The target was a YybH family protein from an unclassified Paraflavitalea, and the sequence used may represent one domain of it. Its binding site combined a largely hydrophobic stretch of strands with neighbouring loops, where backbone groups were available for hydrogen bonds, and with charged helical residues at the margins. Nothing here rests on a binding measurement: every structure and every outcome was computed.

The target sequence was: MLDTKKLEQAFGQGARSRKAEAAHRGFAGAVAALETFYYAFNNRDIDAMHDVWDEVDQIQLNNPVGGIIRGREEVMALYTRIFYGHARVWVELSDIFYYASEEMVVFAGTEHGAFTREGITIPLKIRTTRLFTYRDHHPHQWVQVHHHGSIDDADVLQRYQAAVL

The starting design, an 83-residue helical minibinder, was: SENLEEARALVEELRRMLKSGDYELEDAEEVMARIVERVTSADIREKIAAELRELRAELGDDTEKAKEGKLLVDVLLEVFAYF

Here is the predicted structure of the unmutated complex.
Amino acid sequence: MLDTKKLEQAFGQGARSRKAEAAHRGFAGAVAALETFYYAFNNRDIDAMHDVWDEVDQIQLNNPVGGIIRGREEVMALYTRIFYGHARVWVELSDIFYYASEEMVVFAGTEHGAFTREGITIPLKIRTTRLFTYRDHHPHQWVQVHHHGSIDDADVLQRYQAAVL
Amino acid sequence: SENLEEARALVEELRRMLKSGDYELEDAEEVMARIVERVTSADIREKIAAELRELRAELGDDTEKAKEGKLLVDVLLEVFAYF
Repeated sequence: MLDTKKLEQAFGQGARSRKAEAAHRGFAGAVAALETFYYAFNNRDIDAMHDVWDEVDQIQLNNPVGGIIRGREEVMALYTRIFYGHARVWVELSDIFYYASEEMVVFAGTEHGAFTREGITIPLKIRTTRLFTYRDHHPHQWVQVHHHGSIDDADVLQRYQAAVL
Repeated sequence: SENLEEARALVEELRRMLKSGDYELEDAEEVMARIVERVTSADIREKIAAELRELRAELGDDTEKAKEGKLLVDVLLEVFAYF
């Protein structure tokens, strides 16, 4: 039976690495893994990002600007491009609901953030789902196995605005 | 697709802005954000990126505004390379 509730925390640029706690079984460990992901992303820590994702071929990332990336090599190549690129990107997950079992937790919420390069800013708003499982073999920890992001849009409003302006 | 057609229209709006140089940065950023919102598939991303590379080649670098225009296009292309 799934435990489902709202998580009152938000995880953004203040997120801290909680890798040691992410090794513990239970929901608190899954939350620690989630926070550690945002630490790794917002601090451009490629080693931490490497450790947050599972090592199996079945991991998947559904890119908010289109495409599906499968497998550890391709997922890490994406983060390498982001972390070593010209732009700075930050994101914060908030409005988080979760669906939890003993060995799997799904977190769903809204990511807000920005993509900034040389004074140019593109705001980001992404409907986001992240799936974590507990890896019950060495090294034991909660790890992300799936992410889906969709750019939140106002298609109806924008189509109306385009038609009347 | 409808998203593709809308993204192309926004690229044309951006082209007009950047080639004229008659724009405020925040207005160009708004158009760029709207383009990103329309890029919902890899097919759209590839087509829009190709059009942006063509726009980039049309811009000069003789003025600070033209250099800014190339930077704005490069920012969009970087977004599409990362996400």

The binder's fourth helix lay along the site, presenting L71, L72, V75, E78, V79 and Y82 to a surface that included the target's F115, R117, I120 and I122. Its second helix met target residues I120 to P123 and I151, while binder residues V39, R45 and F83 gathered around the target's V65. Each design was made from, and compared with, the best one so far, called the template. The starting design was the first template.

The L71→N variant probably bound the target far worse than the template. In the fourth helix, the binder's leucine had rested against the target's E118 and I120, and with asparagine there the binder could not be placed reliably. Asparagine is shorter, polar and less favourable in a helix, so it may have failed to provide the hydrophobic cover that I120 received from leucine. L71 stayed.

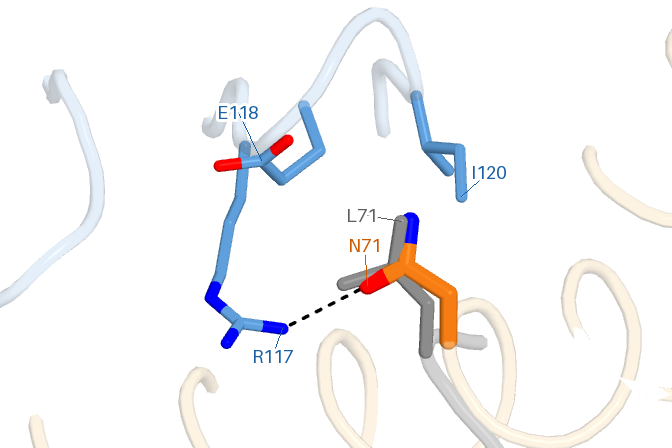
L71→N is shown near target R117, E118 and I120, with the old side chain in gray, the new one in orange and the target's residues in blue. The close-ups each come from a single predicted structure, whose polar contacts are dashed; only those that persist from model to model count as bonds in the text.

Predicted binding by the E78→K variant trailed that of the template by a wide margin. This glutamate in the binder's fourth helix had formed a salt bridge with the target's R117, hydrogen-bonded to the backbone of H86 and A87, and lain against those two residues and F115. The lysine variant gave no dependable model of the complex. Reversing the charge presumably replaced attraction to R117 with repulsion, and lysine cannot accept hydrogen bonds as a carboxylate does. The glutamate was retained.

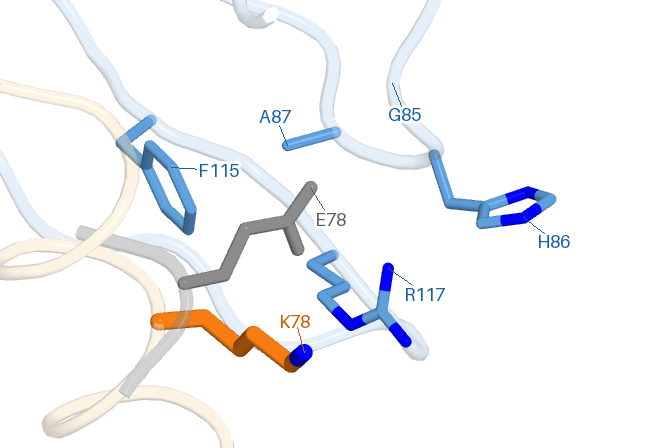
E78→K is shown with target G85, H86, A87, F115 and R117.

With V36→A, computed binding suffered heavily. The valine, in the binder's second helix, had only grazed the target's V65, I122 and I151, yet the alanine variant had no trustworthy binding position. Such light contacts hardly explained so large a loss. Valine may have filled space between the binder's helices and the target that a lone methyl group left empty. The substitution was dropped.

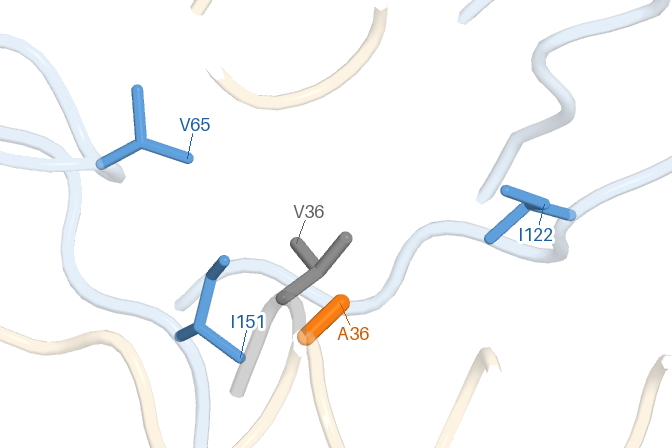
V36→A is shown among target V65, I122 and I151.

Modelled binding of the target improved after V79→F. Valine at this position in the fourth helix had reached only the target's F115, whereas phenylalanine kept that contact and extended to I122 and L124. The larger ring appeared to fill a hydrophobic space that valine had only partly occupied.

The rest of the interface shifted too. The binder's S41 and F83 gained backbone-to-backbone hydrogen bonds with the target's V65, and the backbone of its Y82 bonded to target N63. In the second helix, E29, M32 and A33 lost their packing against target T121, I122 and P123, respectively. This design became the template, and F79 was carried forward.

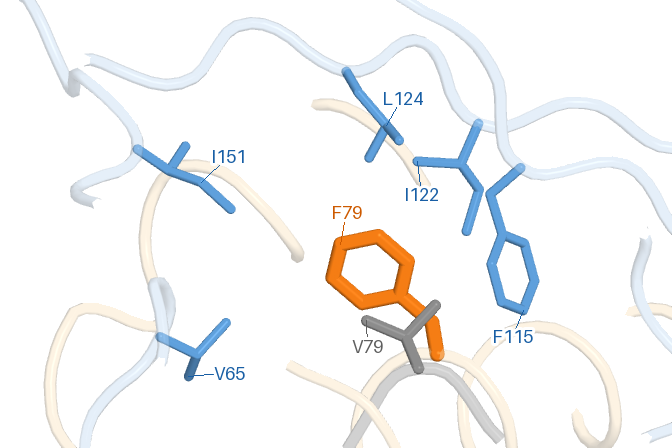
V79→F is shown with target V65, F115, I122, L124 and I151.

Once E78→D was made, the predicted interaction with the target was undermined. Aspartate preserved the salt bridge to the target's R117, but lost the hydrogen bonds to the H86 and A87 backbone and the packing against those residues and F115. Elsewhere, the binder's second helix gained contacts, while the bonds from binder S41 to target V65 and from binder Y82 to target N63 disappeared. Taken with the larger loss for lysine, this suggested that the position needed both a negative charge and the reach of glutamate's extra methylene. E78 remained.

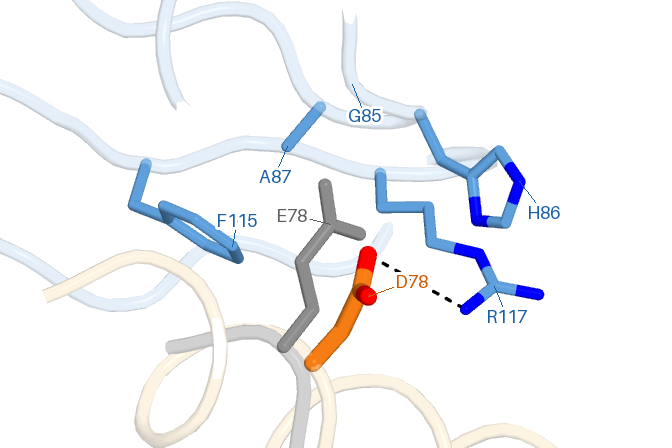
E78→D is shown with target G85, H86, A87, F115 and R117.

According to the model, E2→Q probably left recognition of the target intact. Neither glutamate nor glutamine at this position in the binder's first helix made a lasting contact with the target, so the charge seemed to matter little. A hydrogen bond from the backbone of binder A81 to target R81 was lost at no evident cost. The template was unchanged.

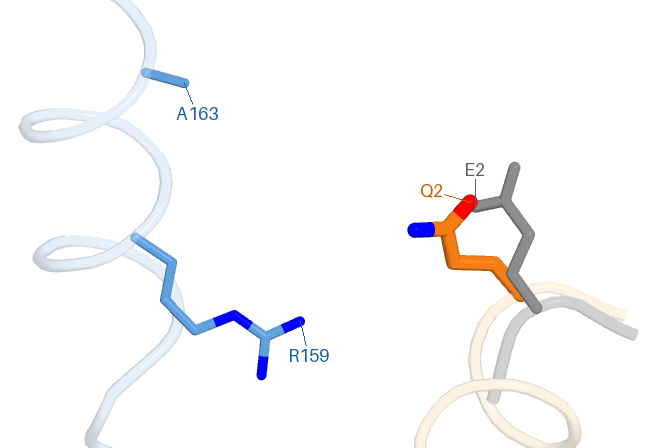
E2→Q is shown with target R159 and A163.

The E6→V variant was expected to bind about as well as the template. This position, also in the binder's first helix, had no persistent target contact before or after the substitution. A hydrophobic side chain presumably offered nothing where it had no surface to cover, and the valine was not adopted.

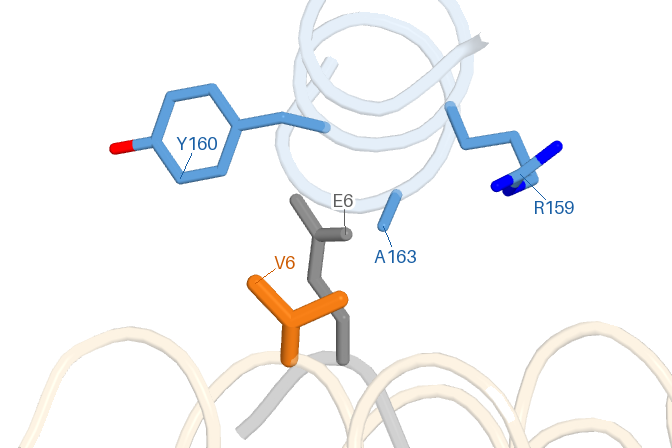
E6→V is shown with target R159, Y160 and A163.

Computed binding by the Y82→F variant resembled that of the template. At the end of the binder's fourth helix, tyrosine had contacted the target's R81, I82, V89 and F115 and hydrogen-bonded to the backbone of R81, while its own backbone bonded to N63. Phenylalanine lost those hydrogen bonds and the V89 contact, but still lay against R81, I82 and F115 and added G85. Nearby, binder S41 lost its bond to target V65 and binder R45 gained one. The aromatic ring therefore seemed to do most of the work, with the hydroxyl dispensable. Tyrosine stayed in the template.

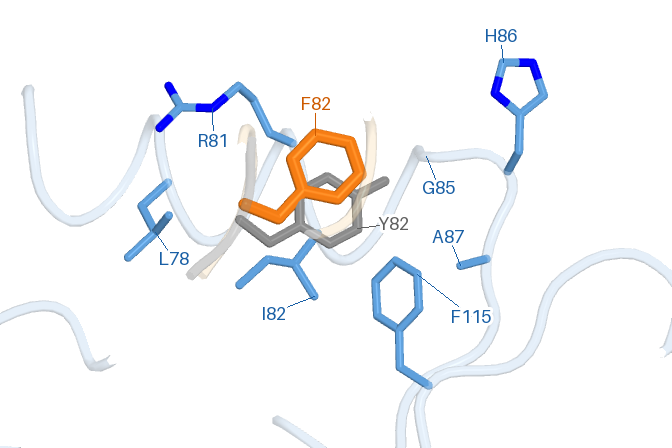
Y82→F is shown with target L78, R81, I82, G85, H86, A87 and F115.

As for L71→K, predicted binding suffered severely. The binder's leucine had again been in contact with the target's E118 and I120, and no reliable complex emerged with lysine. Although lysine might in principle pair with E118, it also brings a positive charge near the target's R117, and its unbranched chain was probably a poor replacement for leucine against I120. It was not kept.

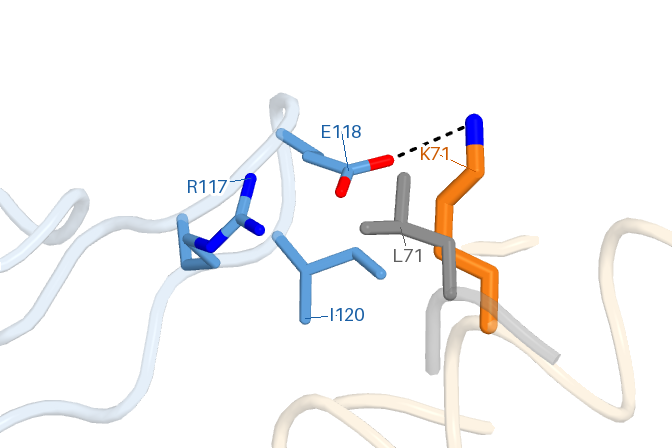
L71→K is shown near target R117, E118 and I120.

Binding of the target deteriorated sharply in the model after L71→Y. Leucine's contacts with target E118 and I120 gave way to an uncertain placement of the whole binder. Tyrosine has ample hydrophobic surface, but its long, flat ring may not have fitted against this turn of the target. The template kept its leucine.

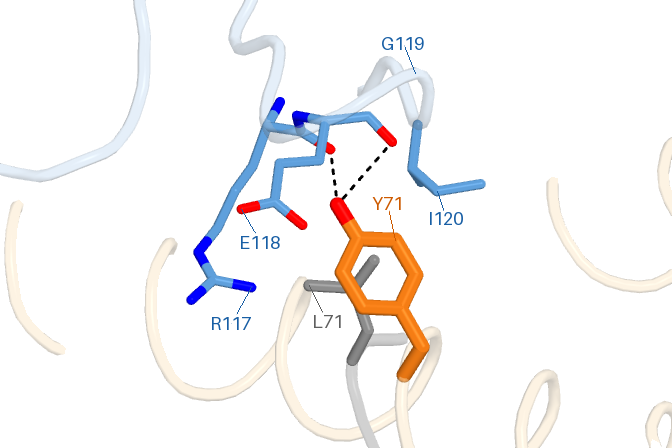
L71→Y is shown near target R117, E118, G119 and I120.

Once L71→I was made, the modelled interaction was badly weakened. Even this isomer of leucine left the binder without a credible position on the target. Isoleucine matches leucine in size and hydrophobicity but branches closer to the backbone, which may have spoiled the fit against target E118 and I120. Since asparagine, lysine, tyrosine and isoleucine had all fared poorly, the likeliest requirement was leucine's particular shape as well as its nonpolar character. L71 was retained.

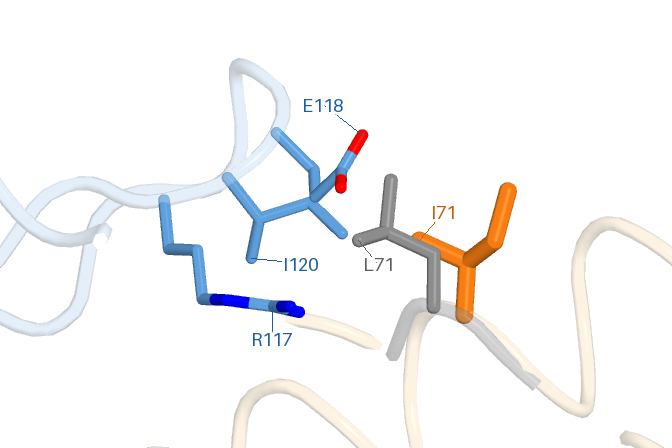
L71→I is shown near target R117, E118 and I120.

By the model's account, L72→I probably enhanced recognition of the target greatly. Leucine at this position in the fourth helix had sat against the target's I120, which isoleucine only brushed, so the residue's own contact did not explain the gain. Around it, however, binder L25 reached I120, M32 regained target I122, and L71 added target R117. The contact of binder V39 with target V65 was lost, as were hydrogen bonds from the backbones of binder A81 and F83 to target R81 and N63.

The altered branching may have let the second and fourth helices settle more closely around the target's I120 and I122. This design became the template, carrying both F79 and I72.

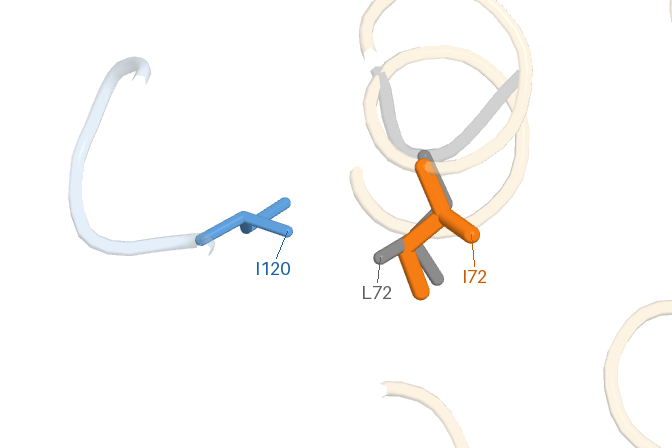
L72→I is shown beside target I120.

The E12→A variant probably bound the target about as well as the new template. Neither side chain at this position in the binder's first helix held any contact with the target. Alanine suits a helix, and removing a charge so far from the interface apparently had little consequence. The substitution was not carried forward.

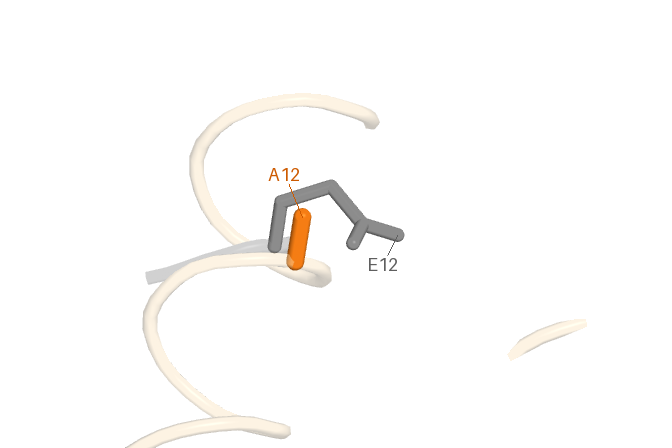
E12→A is shown in the binder, with no target residue near enough to be drawn.

Predicted binding by the D74→N variant fell far behind that of the template. The aspartate, in the binder's fourth helix, had made only a glancing contact with the target's R117, and asparagine made no stable contact at all. Binder L71 also lost R117, V75 lost target I122, and S41 lost its backbone bond to target V65. New contacts from binder R45 and F79 to V65, and from E78 to R117, did not compensate. Because the two side chains are nearly the same size, the charge was the likely cause: D74 may have attracted R117 and helped position it without forming a close salt bridge. Aspartate stayed.

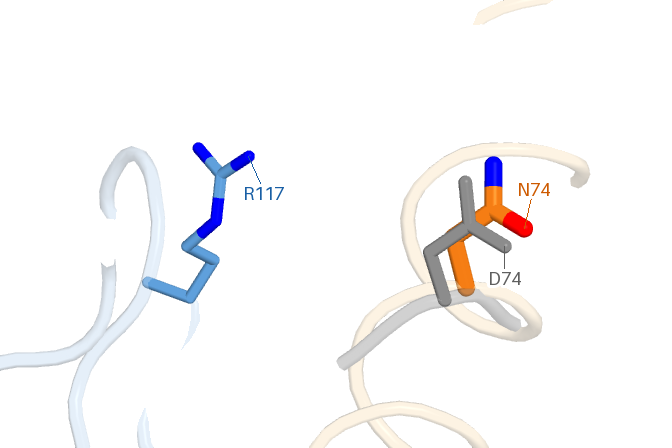
D74→N is shown beside target R117.

With R45→K, computed binding was essentially unaffected. Arginine in the binder's third helix had lain against the target's V65 and hydrogen-bonded to the backbone of G66. Lysine kept the V65 contact but not the bond, and binder F83 gained a contact with target L124. Either long, basic side chain seemed adequate here, suggesting that the bond to G66 was not essential. The template kept R45.

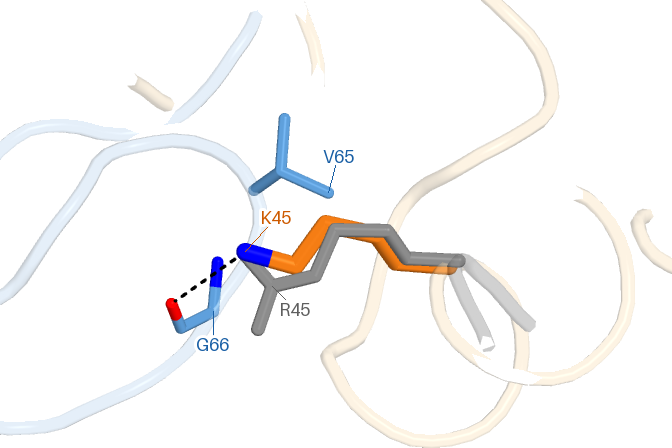
R45→K is shown with target V65 and G66.

Modelled binding of the target deteriorated greatly after V75→Y. This valine in the binder's fourth helix had nestled among the target's F115, R117, I120 and I122, and the tyrosine variant could not be positioned with any certainty. A space so closely surrounded probably had no room for a large ring with a polar tip. Valine was retained.

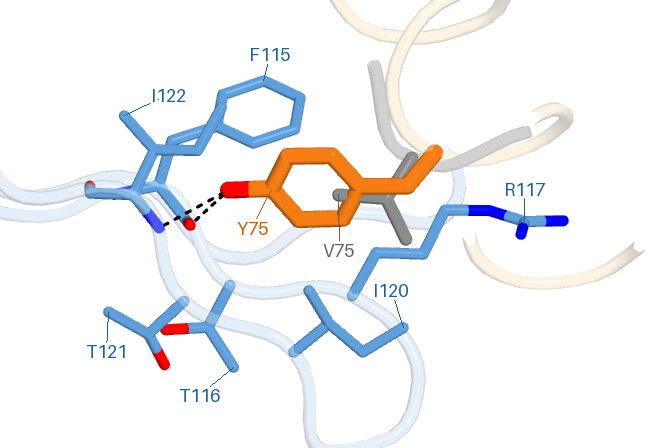
V75→Y is shown among target F115, T116, R117, I120, T121 and I122.

The best design overall was the one carrying V79→F + L72→I. It was predicted to bind far better than the starting design, and its interface was modelled with confidence.

Its sequence was: SENLEEARALVEELRRMLKSGDYELEDAEEVMARIVERVTSADIREKIAAELRELRAELGDDTEKAKEGKLIVDVLLEFFAYF

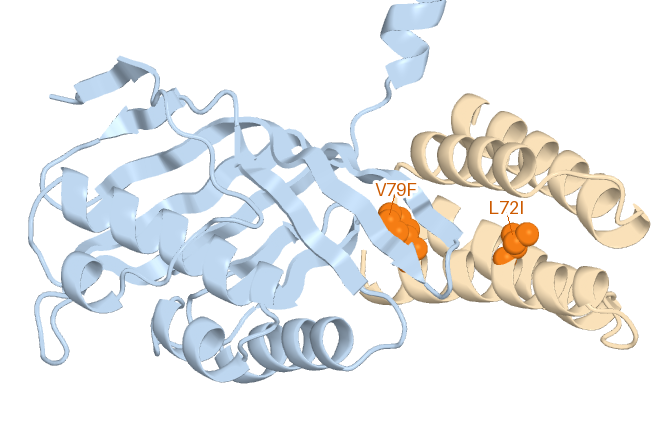
The whole final complex is shown with the target in pale blue, the binder in pale orange and the side chains that differ from the start as orange spheres.

The predictions favored a binder whose fourth helix fitted the target's F115, R117, I120, I122 and L124 closely, with a different shape at each position. They preferred leucine at binder position 71, isoleucine at 72, compact valine at 75 and the larger phenylalanine at 79. Valine at 36 supported this hydrophobic patch from the second helix. They also favored negative charge facing the target's R117, supplied by binder D74 and by E78, which was long enough to reach the backbone of target H86 and A87 as well.

At the other end of the site, either tyrosine or phenylalanine at binder position 82 served against target R81, I82 and F115, and either arginine or lysine at 45 served against target V65. The backbones of binder S41 and F83 also bonded to V65 in the best design, though neither position was varied. First-helix positions 2, 6 and 12 tolerated the substitutions tried but offered no gain. The changes to avoid, on these predictions, were replacing L71 even conservatively, putting a bulky ring at 75, shrinking V36, neutralizing D74, and shortening E78 or reversing its charge.